The target is a YkgJ family cysteine cluster protein from Geobacteraceae.

Target sequence: MNDQNVWHAAVAAITGQYHRLPQPVRAMLREKGGAICSAKEELHRLAHEMGSSVICASCGGECCLRGKYHFTVADLLIYRSTNAELFEPRFGRDFCPYLGDAGCLMQPSLRPFNCITFNCERVEGLWEPERIEEFYRRERELRRLYNELEVALGSQVRQGLLMGQSD

Starting binder sequence: MTPAEFERDLFEEIRTLKRELLELVEEVAEETGDEDAIMQLFAAFADYLDDADQAETPEEREEVLRRFLRELREILRQ

Co-folded model of the target and the binder:
Amino acid sequence: MNDQNVWHAAVAAITGQYHRLPQPVRAMLREKGGAICSAKEELHRLAHEMGSSVICASCGGECCLRGKYHFTVADLLIYRSTNAELFEPRFGRDFCPYLGDAGCLMQPSLRPFNCITFNCERVEGLWEPERIEEFYRRERELRRLYNELEVALGSQVRQGLLMGQSD
Amino acid sequence: MTPAEFERDLFEEIRTLKRELLELVEEVAEETGDEDAIMQLFAAFADYLDDADQAETPEEREEVLRRFLRELREILRQ
Repeated sequence: MNDQNVWHAAVAAITGQYHRLPQPVRAMLREKGGAICSAKEELHRLAHEMGSSVICASCGGECCLRGKYHFTVADLLIYRSTNAELFEPRFGRDFCPYLGDAGCLMQPSLRPFNCITFNCERVEGLWEPERIEEFYRRERELRRLYNELEVALGSQVRQGLLMGQSD
Repeated sequence: MTPAEFERDLFEEIRTLKRELLELVEEVAEETGDEDAIMQLFAAFADYLDDADQAETPEEREEVLRRFLRELREILRQ
């Protein structure tokens, strides 16, 4: 199965579904998607203030090895509702298809839940305990926002974009 | 145990389980490449996080953890 063809087919299908949504549903998606993006930006800012970008640059992004299925239907809907430009994945490598030459192809506010919330031990090992606690409280809030989106749109929005095409 | 100590203990449990989950995912990817199992492992962890947030006593939280670990073993059984 060709991942690139699966990706393009899934993107086309979900984009079509997005445009067929009633205007009130699209407005709700913009509002909840905006809140999700803001919460992700805060998580990224906190991790960045504690040195994550320096550590990730030195290790080459090892924690991104299995990111292929983290990009979900919900994430694509957020891209569409915010009018963010969708990237082109680089399939066929032993690395995450969303990893480009300069790092992740997704800006932090648009990264999938698992990608913005999972930090490797090298990163978290340097954090002060109160910072770790703040990070997990913010992660809990982000999780609540995703659950609200699932309640509004159905559990299928949590499914990886590529999974529905593989089987 | 105080409410603050209960929450801090929960966050340490979550931190430990995240590390162990990522190691398990890497083992599955290397040994079998079973991508469906990898997705199920992450889904099980998401359920654990929701359930653990709702646990109000150490006994309830222990049951949530036990249920999560049982689910992991079932996912890895083939």

All structures and binding outcomes here are computed predictions, not laboratory measurements.

If the starting binder is changed by p.Arg15Trp and p.Leu49Ile, it is predicted to bind much less strongly. Arg15, on the binder's first helix, makes a salt bridge and a backbone hydrogen bond with the target's Glu124 and rests on Tyr136. Leu49, on the second helix, lies against the target's Arg143. The variant has no reliable placement. Tryptophan cannot supply the charge pairing, which may matter, but either change could be responsible.

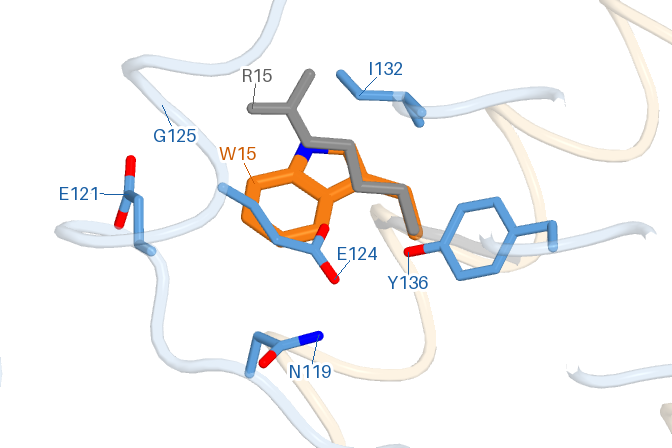
p.Arg15Trp overlaid on the earlier pose near the target's Glu124 and Tyr136, with the old side chain gray, the new one orange and target residues blue. In every panel, a dashed line is a polar contact in that particular model; the description keeps to bonds found in a majority of the models.

The p.Glu35Pro variant should bind about as well as the best design so far, still the starting binder. Glu35, on the second helix, pairs with the target's Lys68 and both hydrogen bonds to and leans on Tyr69. Proline gives up the polar interactions but touches Tyr69 and Met163. Elsewhere, binder Phe42 reaches the target's Asn114, while binder Arg15 loses its salt bridge. The gains and losses may cancel, and the change is not kept.

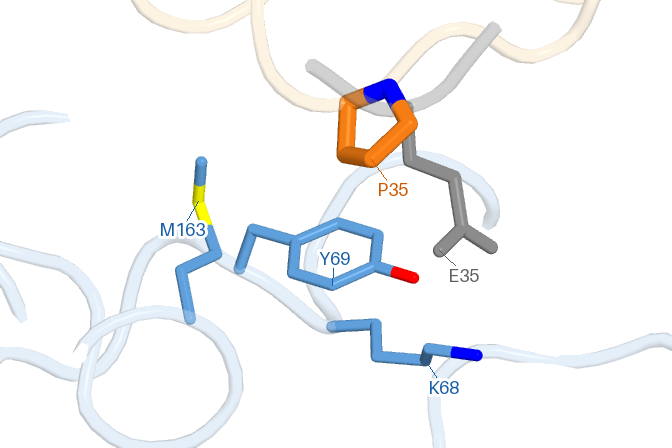
p.Glu35Pro with the target's Lys68, Tyr69 and Met163.

As a result of p.Phe11Glu, much of the predicted affinity is lost. Phe11, on the first helix, nestles among the target's Glu133, Tyr136, Arg137 and Arg140. With glutamate there, no dependable complex emerges. The arginines might seem to invite an acid, but this spot probably needs a nonpolar group to cover the tyrosine, and Glu133 could repel the new charge.

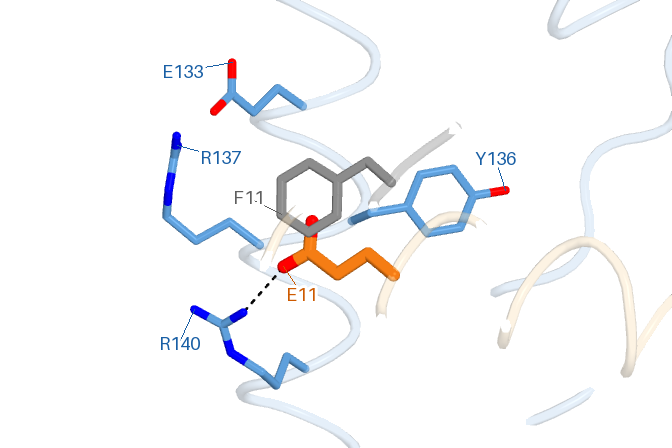
p.Phe11Glu with the target's Glu133, Tyr136, Arg137 and Arg140.

With p.Phe11Met and p.Phe42Thr, the binder is expected to bind far more weakly. Both aromatic rings go at once: Phe11 from the patch around the target's Tyr136, and Phe42, on the second helix, from its His70 and Phe118. The resulting pose is too uncertain to interpret. Methionine stays hydrophobic whereas threonine is small and polar, so I suspect position 42, though this design cannot separate them.

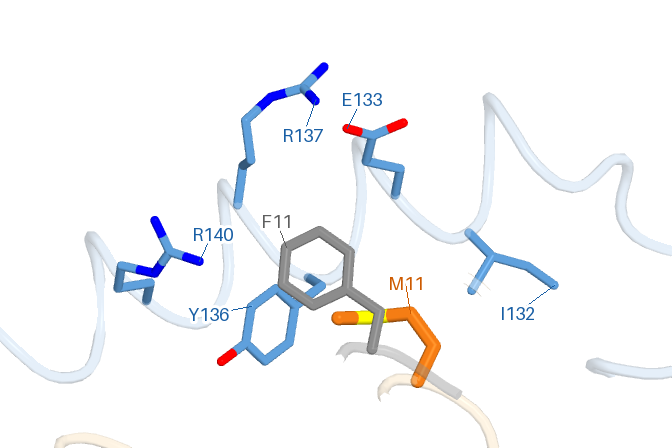
p.Phe11Met with the target's Glu133, Tyr136, Arg137 and Arg140.

The p.Arg15Ser variant should bind much less tightly than the best design so far. Serine still hydrogen bonds to the target's Glu124, but arginine's salt bridge and its contact with Tyr136 are gone. The binder shifts, its Lys18 trades the target's Glu139 for Glu124, and its Arg19 lets go of Glu121. This lone change suggests that a long, positive side chain at position 15 helps hold the first helix in register.

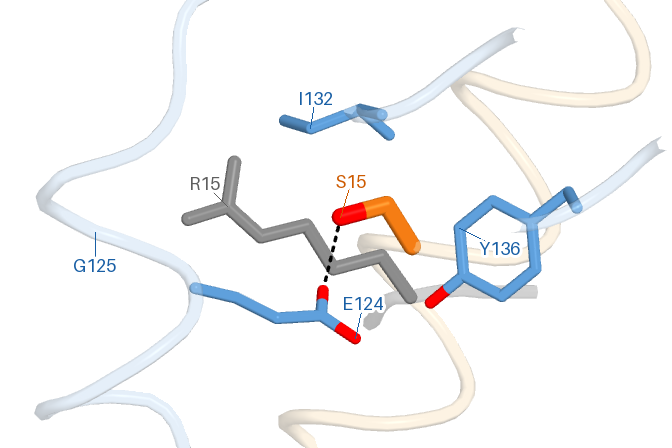
p.Arg15Ser with the target's Glu124, Ile132 and Tyr136.

Combining p.Glu7Gln with p.Asp53Glu brings a large loss of predicted affinity. Glu7, early in the first helix, forms salt bridges with the target's Arg137 and Arg140, while Asp53, on the second helix, does so with Arg140 and Arg143. The variant cannot be placed with confidence. Both changes look conservative, but one removes a charge and the other lengthens an acid's reach, and either could upset this arginine cluster.

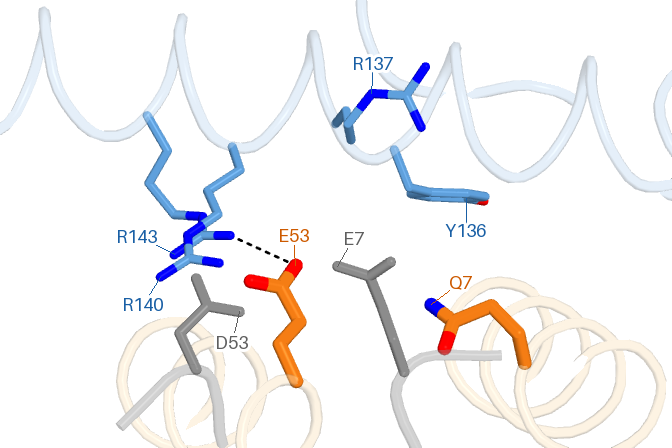
p.Asp53Glu and p.Glu7Gln with the target's Arg137, Arg140 and Arg143.

If the changes are p.Met39Lys and p.Asp53Gln, modelled binding is much weaker. Met39, on the second helix, sits against the target's Tyr69, and lysine brings a charge to that nonpolar contact. Glutamine, meanwhile, cannot reproduce Asp53's salt bridges to the target's Arg140 and Arg143. Both are plausible costs, and no trustworthy pose is available to tell them apart.

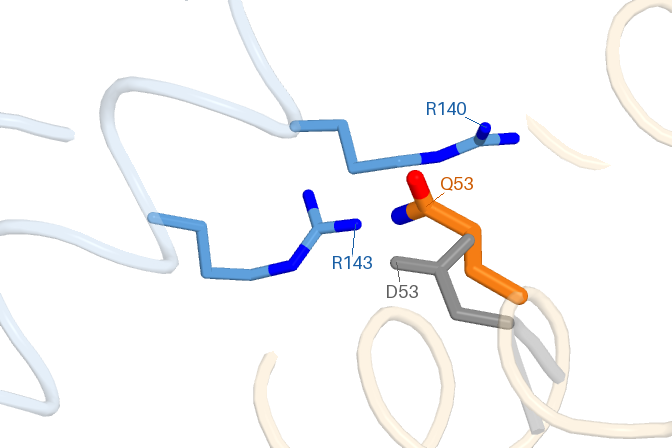
p.Asp53Gln overlaid on the earlier pose beside the target's Arg140 and Arg143.

The p.Glu7Asn variant should bind far less tightly than the best design so far. Asparagine is neutral and shorter than glutamate, so it cannot keep the salt bridges to the target's Arg137 and Arg140, and the binding mode becomes uncertain. Taken with the earlier design containing glutamine here, this points to a need for negative charge at position 7.

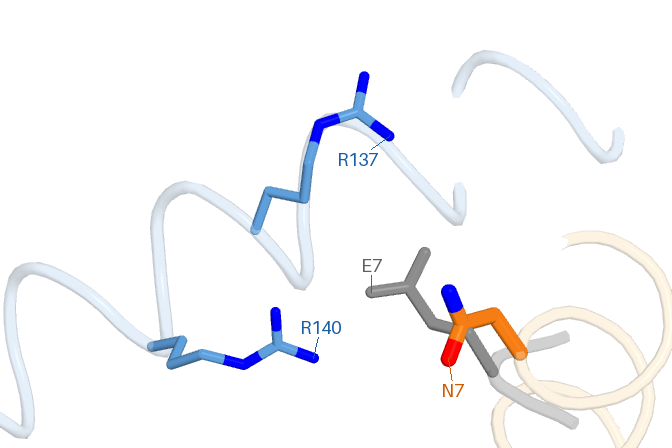
p.Glu7Asn with the target's Arg137 and Arg140.

As a result of p.Leu49Met, predicted affinity is essentially neither gained nor lost. Methionine lies against the target's Arg143 just as leucine does. An arginine has a hydrocarbon stretch below its charged tip, and either side chain can presumably cover it. Leu49 stays.

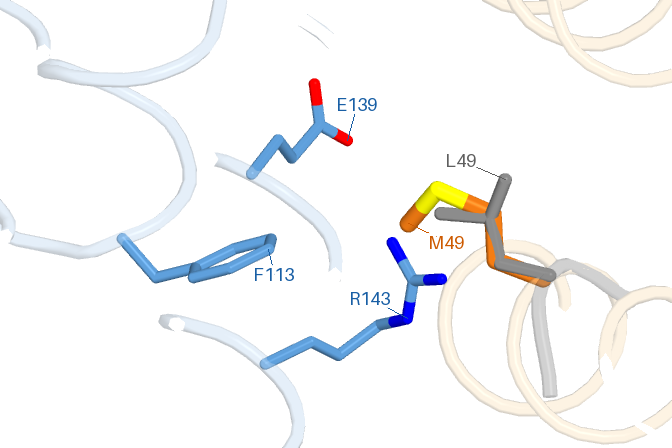
p.Leu49Met with the target's Phe113, Glu139 and Arg143.

If the binder carries p.Glu35Ile, it is predicted to bind less strongly. Isoleucine touches the target's Tyr69 and Met163 but forfeits glutamate's salt bridge to Lys68 and hydrogen bond to Tyr69. Proline makes the same trade with no clear penalty, so these contacts alone do not explain the drop.

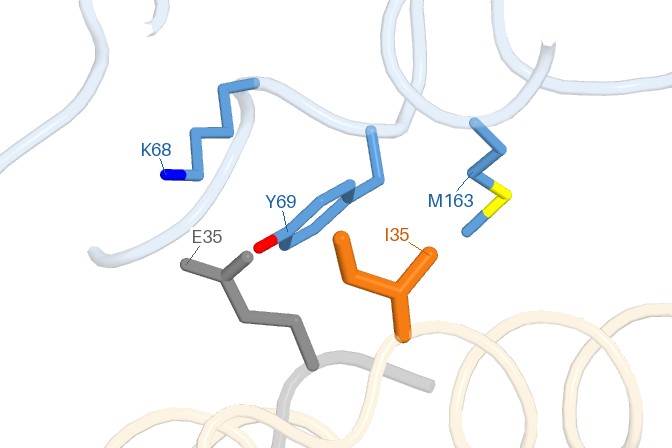
p.Glu35Ile with the target's Lys68, Tyr69 and Met163.

The p.Glu26Gly variant should bind less tightly than the best design so far. Glu26, on the first helix, pairs with the target's Arg66, whereas glycine makes no lasting contact. The second helix is affected too: Glu35 loses its polar links to the target's Lys68 and Tyr69, and Met39 moves from Tyr69 to Gln159 as binder Ile38 takes up Tyr69. The salt bridge may steady this end of the interface, and glycine may also loosen the helix.

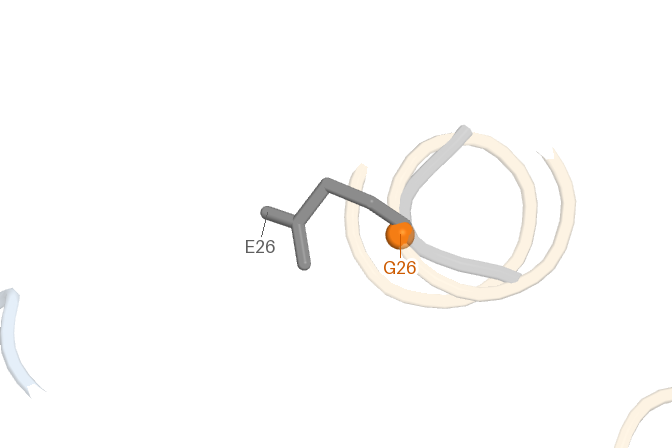
p.Glu26Gly with the old binder overlaid on the new pose and no target residue near enough to draw.

With p.Glu26Val and p.Glu35Leu together, computed affinity falls steeply. Nonpolar side chains replace the acids that pair with the target's Arg66 and Lys68, and no convincing pose remains. Leaving both neighboring positive charges without their partners probably costs more than leaving one, although neither substitution is tested alone.

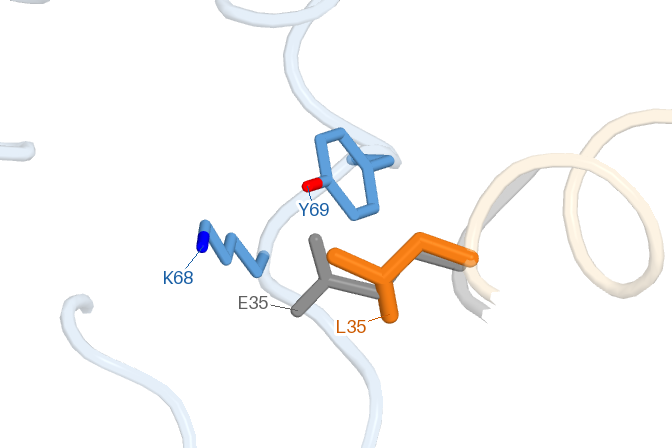
p.Glu35Leu overlaid on the earlier pose beside the target's Lys68 and Tyr69.

If the binder is changed by p.Lys18Ala and p.Asp50Pro, it is expected to bind about as strongly, though in a different pose. Originally, Lys18 on the first helix pairs with the target's Glu139, hydrogen bonds to the Thr117 backbone and lies along Phe118 and Tyr136. Asp50, on the second helix, pairs with the target's Arg143. Now Ala18 meets the target's Ala57 and Ser58, and Pro50 has no consistent partner. The tie therefore does not show that the old residues are dispensable at the original site, and both are retained.

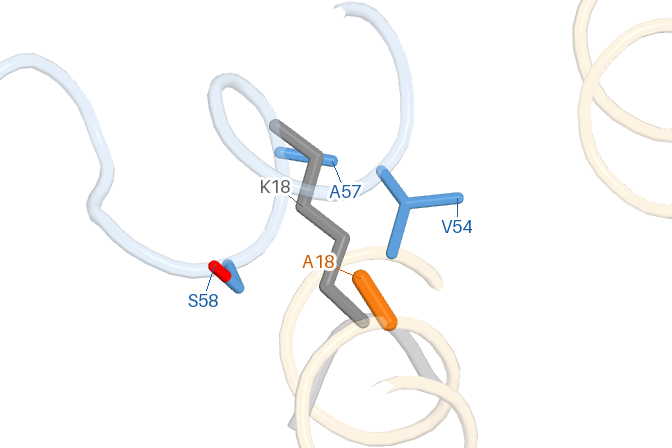
p.Lys18Ala with the old binder overlaid on the new pose near the target's Val54, Ala57 and Ser58.

The variant with p.Arg15Glu and p.Leu22Gln should bind much less tightly than the best design so far. An acid replaces the arginine facing the target's Glu124, and a polar amide replaces the first-helix leucine that covers its Phe118. The complex is no longer well defined. Repulsion from Glu124 would fit the other designs lacking Arg15, but the loss of leucine may contribute as well.

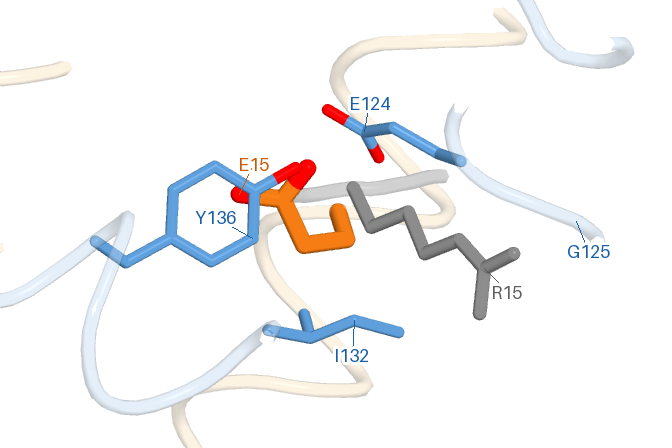
p.Arg15Glu overlaid on the earlier pose near the target's Glu124, Ile132 and Tyr136.

As a result of p.Phe11Ile and p.Arg19Trp, a great deal of predicted affinity is gained. Ile11 keeps phenylalanine's contacts with the target's Glu133 and Tyr136 but not those with Arg137 and Arg140. Further along the first helix, Arg19 offers only a salt bridge to the target's Glu121. Trp19 instead spreads over Cys120, Glu121 and Glu124 and hydrogen bonds to the Asn119 backbone, as suits a broad ring bearing an NH donor.

Nearby, binder Ile14 now touches the target's Tyr136, and binder Lys18 leaves Thr117 and Glu139 to pair with Glu124 and hydrogen bond to Tyr136. The tryptophan is a tempting explanation, but neither change is isolated. Both are carried forward in what becomes the best design so far.

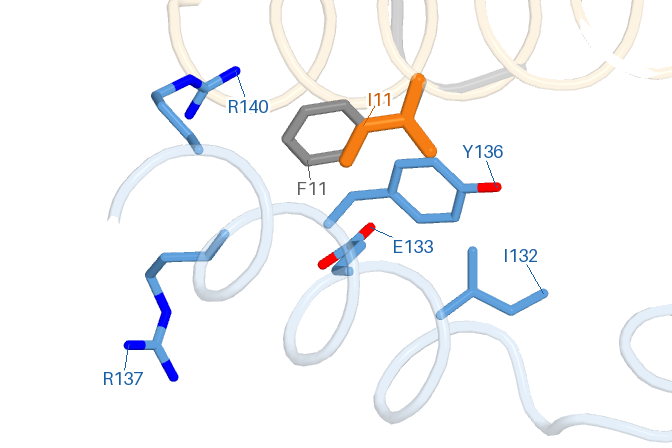
p.Phe11Ile with the target's Glu133, Tyr136, Arg137 and Arg140.

If p.Met39Tyr is added to that design, it is predicted to bind more strongly. Methionine touches only the target's Tyr69, while tyrosine keeps that contact and extends to Gly160 and Met163 in a target loop. Binder Ile38 also settles against Tyr69, and binder Glu26 adds close contact with the target's Arg66. The larger ring probably fills space that methionine leaves open, and the change is kept.

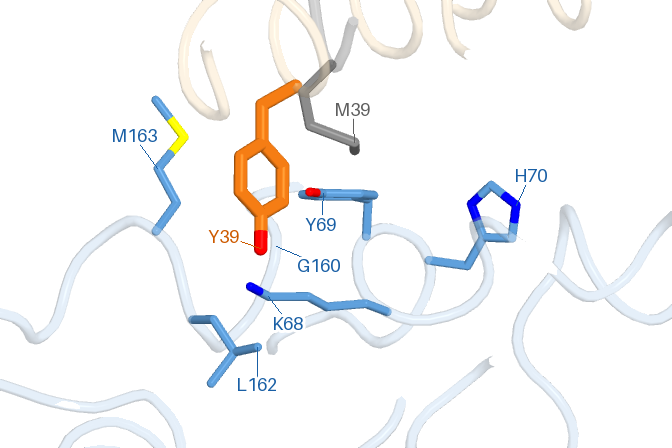
p.Met39Tyr with the target's Tyr69, Gly160 and Met163.

The best design overall carries p.Phe11Ile, p.Arg19Trp and p.Met39Tyr. It has a confidently modelled interface and is predicted to bind far better than the starting binder.

Final binder sequence: MTPAEFERDLIEEIRTLKWELLELVEEVAEETGDEDAIYQLFAAFADYLDDADQAETPEEREEVLRRFLRELREILRQ

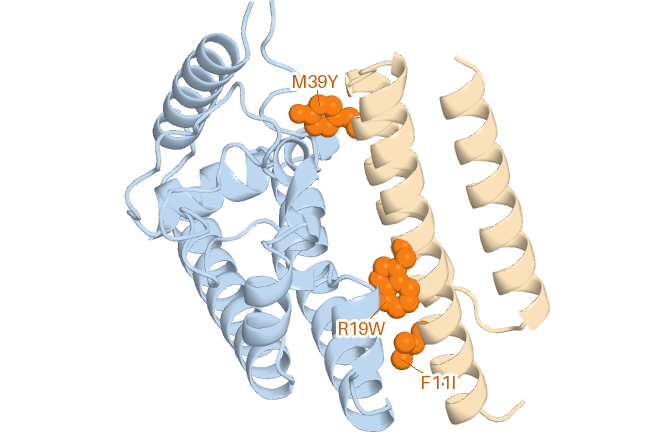
The whole final complex, with the target pale blue, the binder pale orange and the side chains that differ from the start as orange spheres.

For this target, the predictions favor a binder that covers its exposed aromatic residues and matches the charges around them. On the nonpolar side, that means Ile11 and Ile14 against the target's Tyr136, Leu22, Phe42 and Phe45 around its Phe118, and a large ring at binder position 39 beside Tyr69 and Met163. Trp19 on the target's Asn119 to Glu121 stretch is favored in combination with Ile11. Binder position 49 accepts leucine or methionine.

Among the charges, changes made alone support keeping the binder's Glu7 for the target's Arg140, Arg15 for its Glu124 and Glu26 for its Arg66. Binder Lys18 also pairs with Glu124, and Asp50 and Asp53 serve the target's Arg143 and Arg140, though these are changed only alongside other positions. Binder Glu35 suits the target's Lys68 and Tyr69, with proline a roughly equal alternative.

The predictions argue against neutralizing position 7, removing the arginine at 15, or placing an acid at 11, glycine at 26 or isoleucine at 35. Less directly, they discourage replacing Asp53, removing the acids at 26 and 35 together, or putting polar or charged replacements such as glutamine at 22, lysine at 39 and threonine at 42 into the nonpolar contacts.